# A nanobody against a winged helix-turn-helix transcriptional regulator

The nanobody covers a largely helical surface of its target, a winged helix-turn-helix transcriptional regulator. Hydrophobic side chains lie there among charged and polar ones, next to a short loop with exposed backbone.

Target sequence: MDTMQKLSQERVEFAANMFKLLGHPLRLRIVELLDLQGEMTVTEIQTAVEEPQSTVSIYLNRMKTVGLLTSRREGNQSFYTLAEPKLRTLLDCLRGCPLDE

Starting nanobody: QVQLVESGGGLVQAGGSLRLSCAASGISSSNFVTAWYRQDPGKQRALVARILLFNRIIYDDSVKGRFTISRDNAKNTVHLQMNSLKPEDTAVYYCNAIDLEDFDEYWGQGTQVTVSS

In silico complex, binder last:
């Protein structure tokens, strides 16, 4: 009898933070885009989510500041990626969750 | 209603140590990303250290190996242990928090650190 059903306090806090961050449609969409595409410029993200540049830029900056995203500069462009590979596991779960039973 | 209150600043001789504390209220310790910033006269606030998501910590290069940021979730506090202090470390130090739910940013009122030679 292992205890794999019981979450440690550390895991509970990690999951709660992820649900808060991903519980916003724009943030979740950005995370999904970066998971699928790997790396995207600000302009590519803006086009894909169809939101005003100011809104997308604020969200990307905040998501980077808290450590959800990282970025690198190449020439005049900034490229964003997911900072944490474990997020892919969460997204895979969402994709596989049956909603139509 | 979120409040951040810094303490632990003061005057210290070069080579000495200080421990800054930031008490957070109105926000749960599990709900924010936290940092320490400093401000020199006439300049914008600059990052000193940040505790990021996923247990990552970043430091400004000038303080690596001398400063340590930590948080105590039970007490809802954030600390900056400042060792081997130099006169260049003299500044007003601010506690910063970003709420993970709405990305609102909060600042304390600052605490003065003065390092004499």
């Amino acid at each position: 009898m292992d205890t794999m059903q019981k979450l440690s306090q550390e895991r509970v806090e990690f999951a709660a933070n992820m649900f808060k961050l991903l519980g916003h449609p724009l943030r979740l969409r950005i995370v999904e885009l970066l998971d699928l595409q790997g790396e995207m410029t600000v302009t590519e993200i803006q086009t894909a989510v169809e939101e005003p540049q100011s809104t997308v830029s604020i969200y990307l900056n905040r998501m980077k500041t808290v450590g959800l995203l990282t970025s690198r500069r190449e020439g005049n462009q900034s490229f964003y990626t997911l900072a944490e590979p474990k997020l892919r596991t969460l997204l895979d779960c969402l994709r596989g969750c049956p909603l139509d039973e | 209603q979120v409040q951040l209150v810094e303490s632990g600043g003061g005057l210290v001789q070069a080579g000495g140590s200080l421990r800054l504390s930031c008490a957070a209220s109105g926000i749960s310790s599990s709900n924010f990303v936290t940092a320490w910033y400093r401000q020199d006269p006439g300049k914008q606030r600059a990052l000193v250290a940040r505790i990021l998501l996923f247990n990552r910590i970043i430091y400004d290069d000038s303080v690596k190996g001398r400063f340590t940021i930590s948080r105590d979730n039970a007490k809802n506090t954030v600390h900056l242990q400042m060792n081997s202090l130099k006169p260049e470390d003299t500044a007003v130090y601010y506690c910063n928090a970003i709420d993970l739910e709405d990305f609102d940013e909060y600042w304390g009122q600052g605490t003065q650190v003065t390092v004499s030679s």

Numbering runs sequentially along each chain, without an antibody numbering scheme. All structures and binding outcomes here are predictions from a modelled interface, not measurements. Each step mutates the nanobody and is compared with the parent sequence, the best design up to that point.

## The CDR2 and CDR3 loops

What does Phe54Gly+Asp102Thr do in CDR2 and CDR3?

Prediction: Binding is expected to stay about the same, and the parent sequence is retained. Phe54 rests against target Phe14, Met18 and Glu84, whereas glycine only grazes Phe14. Position 102 skims target Arg27 with either side chain. Nanobody Ile98 gains contact with target Arg62, while Leu53 loses its packing against target Val66. The ring at 54 appears dispensable, although compensation is possible.

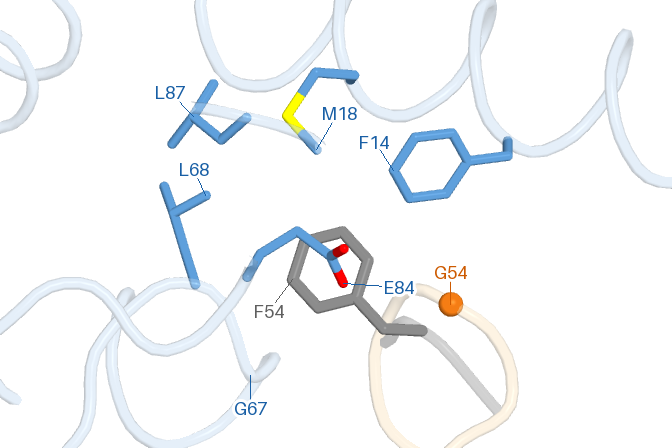
Phe54Gly near target Phe14, Met18 and Glu84, with the old side chain gray, the new one orange and target residues blue. Throughout, dashed lines are the polar contacts of just the one model drawn; the description keeps to bonds found in a majority of the models.

How does Phe103Leu in CDR3 fare?

Prediction: It is predicted to diminish binding and is dropped. The phenyl ring lies against target Leu21, Arg27, Arg62 and Met63. Leucine keeps the arginine contacts and the backbone hydrogen bond to Arg62 but loses Leu21 and Met63, suggesting that it is too small to fill this site.

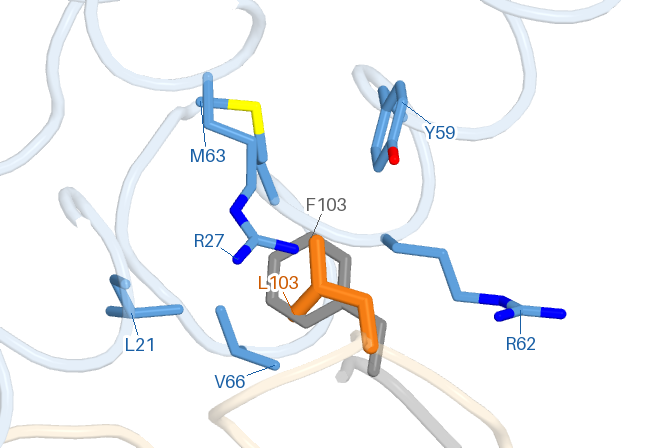
Phe103Leu beside target Leu21, Arg27, Arg62 and Met63.

What follows from Arg56Phe in CDR2?

Prediction: The modelled interface deteriorates sharply, so arginine stays. Arg56 hydrogen-bonds to the backbone of target Gly67, which a phenyl ring cannot do. The variant has no reliable placement on the target, so whether that bond explains the result is uncertain.

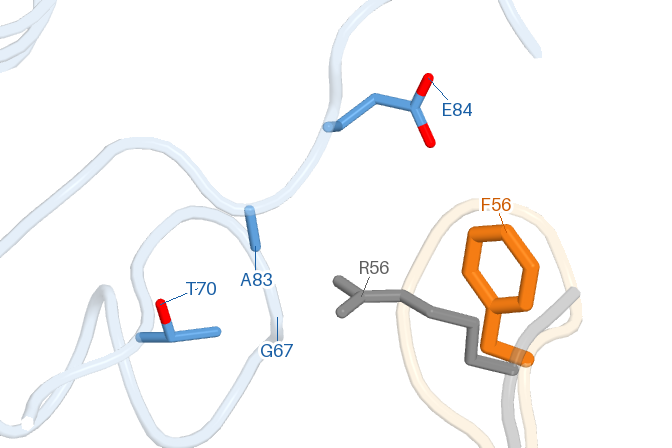
Arg56Phe near target Gly67, Thr70 and Glu84.

What about Leu53Pro+Leu100Phe, spanning both loops?

Prediction: The pair is predicted to destabilize the complex and is discarded. In the parent sequence both leucines touch target Leu21 and Val66. Leu53 also reaches target Leu68 and forms a backbone hydrogen bond with Val66, while the Leu100 backbone bonds to target Arg27. Proline may distort CDR2, but the variant's binding geometry is uncertain and neither mutation can be singled out.

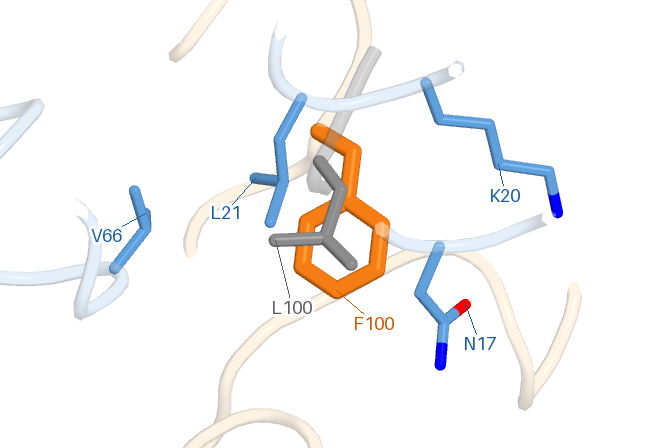
Leu100Phe near target Asn17, Lys20, Leu21 and Val66.

## The face around target Asn17 and Leu21

How does the complex respond to Ser29Leu+Leu53Trp in CDR1 and CDR2?

Prediction: Predicted affinity rises, and this becomes the parent sequence. Where leucine meets target Leu21, Val66 and Leu68, tryptophan spreads across Phe14, Asn17, Met18, Leu21, Gly67 and Glu84, with a backbone hydrogen bond to Asn17. Nanobody Phe54 gives up target Met18, Leu100 gives up target Val66, and Arg56 loses its bond to target Gly67. Position 29 has no lasting contact before or after, so the broad indole ring is the likelier cause, though it is not tested alone.

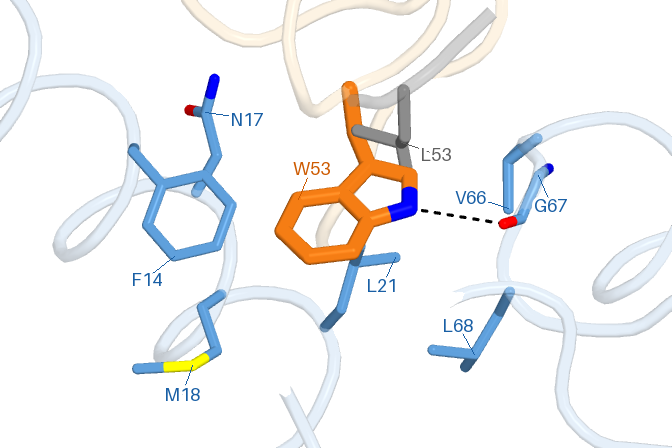
Leu53Trp among target Phe14, Asn17, Met18 and Leu21.

What does Leu100Tyr in CDR3 do to this parent sequence?

Prediction: It is expected to reduce affinity and is set aside. Leucine touches target Asn17 and Leu21, while tyrosine keeps only Asn17, and the backbone bond to target Arg27 persists. In this setting the ring seems unable to settle against the hydrophobic surface.

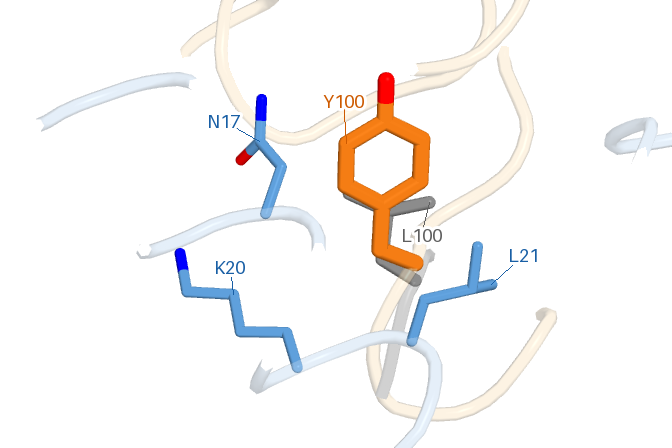
Leu100Tyr near target Asn17, Lys20 and Leu21.

What comes of Val33Ser+Phe54Gly in CDR1 and CDR2?

Prediction: The pair is predicted to stabilize the complex, and both mutations are carried forward. Serine maintains valine's contact with target Val66. Glycine loses the ring's contact with target Glu84 and only brushes Phe14. Meanwhile, Val66 gains a backbone hydrogen bond with nanobody Trp53 and contact with Leu100, but loses contact with Phe103. Smaller neighbours may let the tryptophan settle better, although neither mutation can take the credit alone.

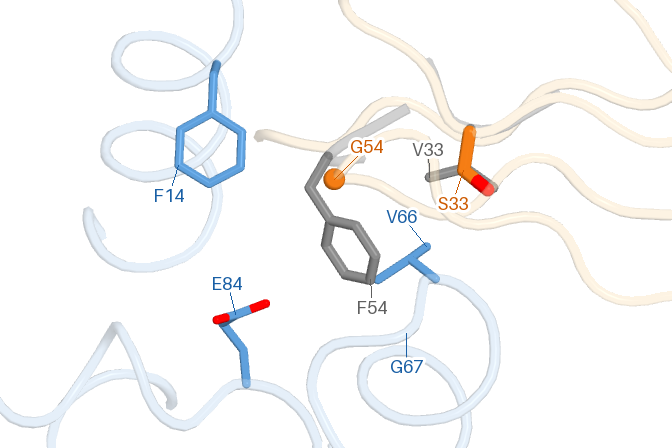
Val33Ser+Phe54Gly near target Phe14, Val66, Gly67 and Glu84.

What does Leu100Tyr do with Ser33 and Gly54 in place?

Prediction: Here it is predicted to boost binding, and it joins the parent sequence. Tyrosine retains leucine's contacts with target Asn17, Leu21 and Val66, though the backbone bond to Arg27 disappears. Nanobody Trp53 trades its contacts with target Gly67 for packing against Leu87 and a hydrogen bond to the Phe14 backbone. Framework Arg71 gains a salt bridge with target Glu13, while nanobody Asn31 loses packing against target Lys20. The reversal suggests that the smaller residues at 33 and 54 allow a fit that accommodates the ring.

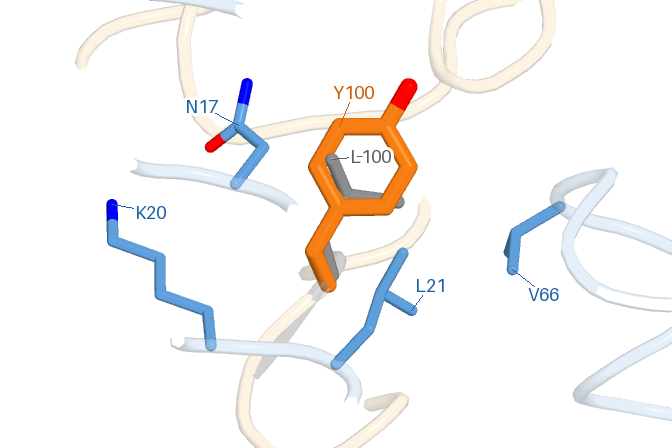
Leu100Tyr beside target Asn17, Lys20, Leu21 and Val66.

## The rim of the interface

How does Leu52Ile in CDR2 compare?

Prediction: The modelled interface is essentially unchanged, and leucine remains. Both isomers lie against target Val66 and Gly67, so the position of the branch appears to matter little.

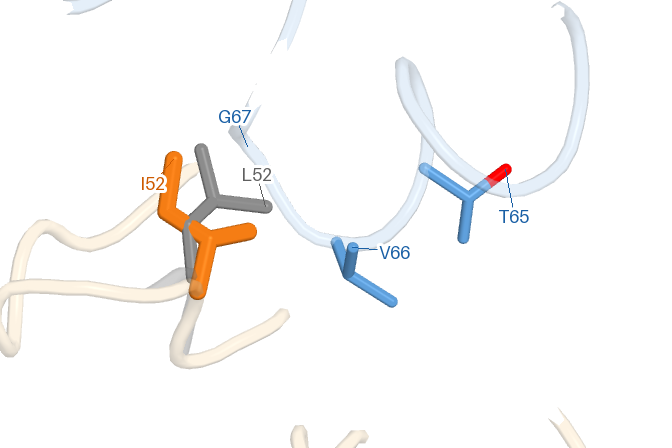
Leu52Ile next to target Thr65, Val66 and Gly67.

What is the effect of Ser33Ala+Arg50Tyr in CDR1 and CDR2?

Prediction: Predicted affinity falls steeply, and neither mutation is kept. Alanine preserves serine's contact with target Val66, but tyrosine only grazes target Thr65, against which arginine rests. Nanobody Phe103 also loses target Leu21. A rigid ring replacing a flexible, charged chain may shift the fit, though this step cannot separate the mutations.

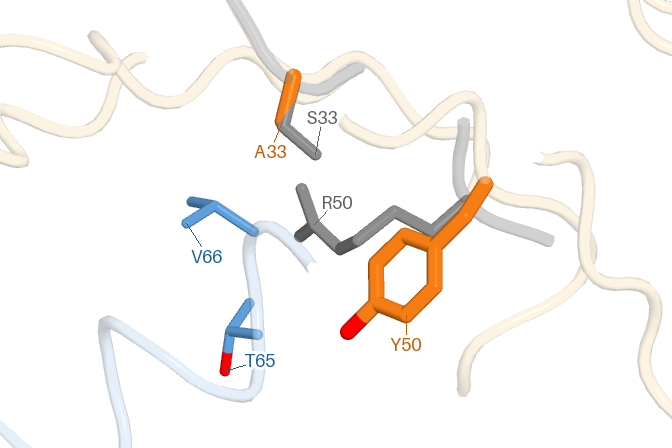
Ser33Ala+Arg50Tyr beside target Thr65 and Val66.

What happens with Glu101Asp in CDR3?

Prediction: Expected affinity holds steady, as does the parent sequence. Either acid touches target Lys20 and bonds through its backbone to target Arg27, and nanobody Tyr100 gains contact with Lys20. A backbone bond need not depend on side-chain length, which may explain the tolerance.

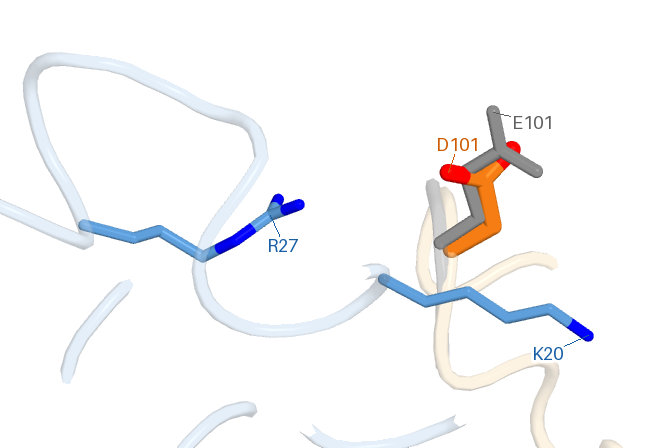
Glu101Asp near target Lys20 and Arg27.

And Asp104Asn, further along CDR3?

Prediction: It is predicted to leave binding much as it is and is not adopted. Neither residue makes a lasting target contact, so the lost charge probably matters little. Nanobody Asn31 regains packing against target Lys20, without evident benefit.

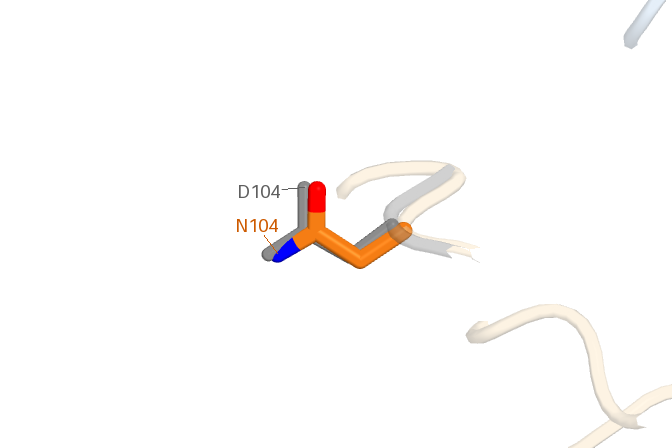
Asp104Asn, with no target residue close enough to be drawn.

How does Asn31Ile in CDR1 turn out?

Prediction: The modelled interface deteriorates, so asparagine stays. Its hydrogen bond to target Lys20 gives way to nonpolar contact, and a new salt bridge from nanobody Glu101 to that lysine does not make up the difference. A branched, hydrophobic side chain may suit this polar edge poorly.

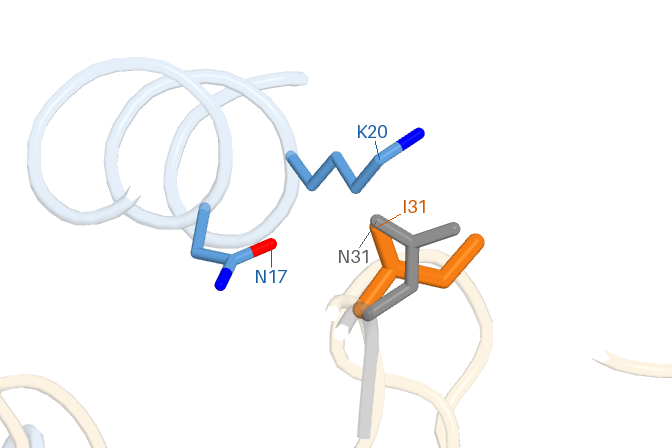
Asn31Ile beside target Asn17 and Lys20.

What does Asn31Gly+Glu105Asp do in CDR1 and CDR3?

Prediction: Predicted affinity is about level, and the parent sequence stands. Glycine gives up the hydrogen bond to target Lys20, only skimming it and Asn17. Asp105 forms a salt bridge with target Arg62, where Glu105 has no stable contact in this parent. Nanobody Tyr100 gains contact with Lys20, and Phe103 gains a backbone bond to Arg62. Either these gains offset the loss, or the asparagine's bond contributes little.

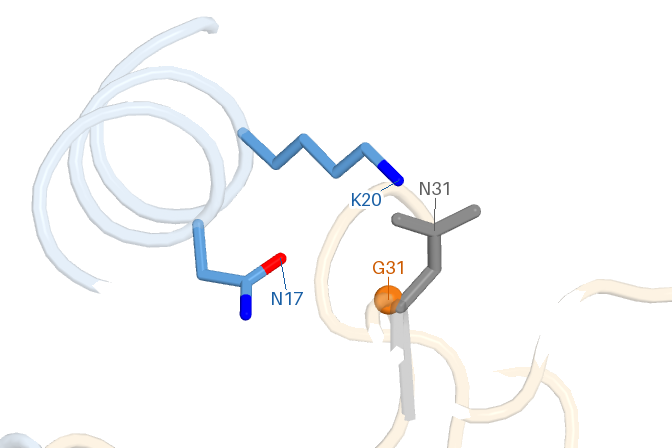
Asn31Gly near target Asn17 and Lys20.

## Around target Thr65 and Val66

How does Ser30Gln+Ser33Tyr in CDR1 fare?

Prediction: It is expected to reduce affinity greatly and is dropped. In the parent sequence, Ser30 touches target Glu13 and bonds through its backbone to target Asn17, while Ser33 sits against target Val66. Both replacements are larger, making crowding plausible, but the variant cannot be positioned with confidence and neither is isolated.

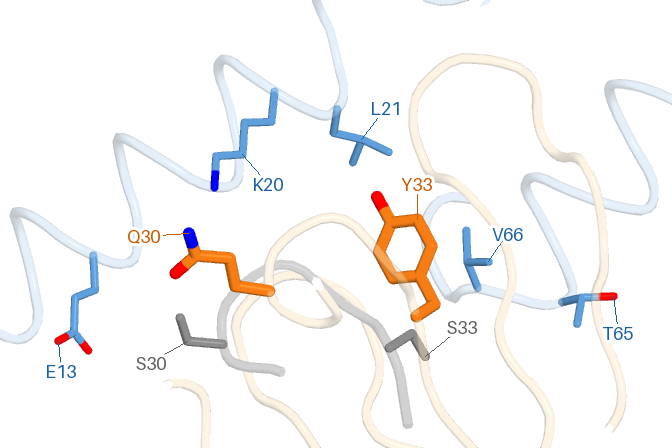
Ser30Gln+Ser33Tyr near target Glu13, Thr65 and Val66.

What results from Ser33Asp+Phe103Gln in CDR1 and CDR3?

Prediction: The pair is predicted to destabilize the complex severely and is not kept. Ser33 adjoins target Val66, and Phe103 covers target Leu21, Arg27, Arg62, Met63 and Val66. Placing a charge and a polar amide against this partly hydrophobic surface is probably costly, although no dependable model of the bound variant confirms it.

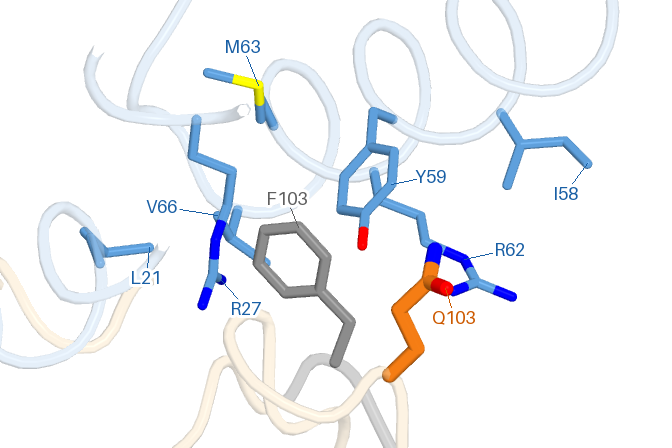
Phe103Gln laid onto the earlier design's pose, near target Leu21, Arg27, Arg62, Met63 and Val66.

What does Arg50Tyr in CDR2 do on its own?

Prediction: It is predicted to diminish binding greatly, so arginine remains. Both side chains contact target Thr65, but nanobody Phe103 again loses target Leu21. This mutation alone is therefore enough for a large predicted loss, leaving the effect of Ser33Ala unknown. The contacts do not fully explain the size of the drop.

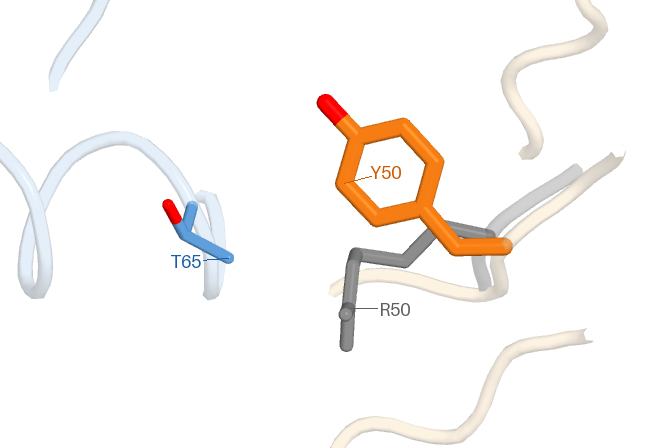
Arg50Tyr beside target Thr65.

## What the target asks of a binder

The best design carries Ser29Leu+Val33Ser+Leu53Trp+Phe54Gly+Leu100Tyr. Its interface is modelled with confidence, and its predicted affinity is far above that of the starting nanobody.

Final nanobody: QVQLVESGGGLVQAGGSLRLSCAASGISLSNFSTAWYRQDPGKQRALVARILWGNRIIYDDSVKGRFTISRDNAKNTVHLQMNSLKPEDTAVYYCNAIDYEDFDEYWGQGTQVTVSS

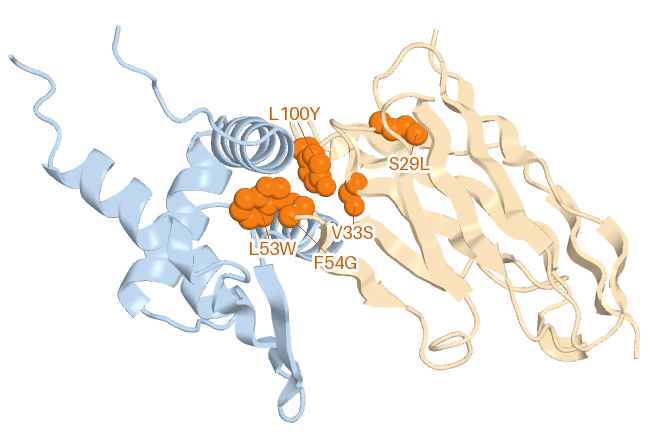
The final complex, with the target pale blue, the nanobody pale orange and side chains that differ from the start as orange spheres.

The predictions favor aromatic side chains over the target's hydrophobic surface. Nanobody Trp53 covers target Phe14, Met18, Leu21, Leu68 and Leu87, and Phe103 spans target Leu21, Met63 and Val66 between Arg27 and Arg62. Tyr100 adds cover over target Asn17, Leu21 and Val66, but is favored only with the small Ser33 and Gly54 in place.

Around this core, the predictions favor keeping nanobody Arg50 by target Thr65, Arg56 in CDR2, and Asn31 by target Lys20. Framework Arg71 and Asn73 supply polar contacts to target Glu13, though neither is tested. Conservative swaps at nanobody positions 52, 101 and 104 make little predicted difference.

The mutations to avoid are aromatic replacements at 50 and 56, isoleucine at 31, and leucine at 103. Proline at 53, glutamine at 30 or 103, and tyrosine or aspartate at 33 also look unpromising, although that evidence comes only from paired mutations.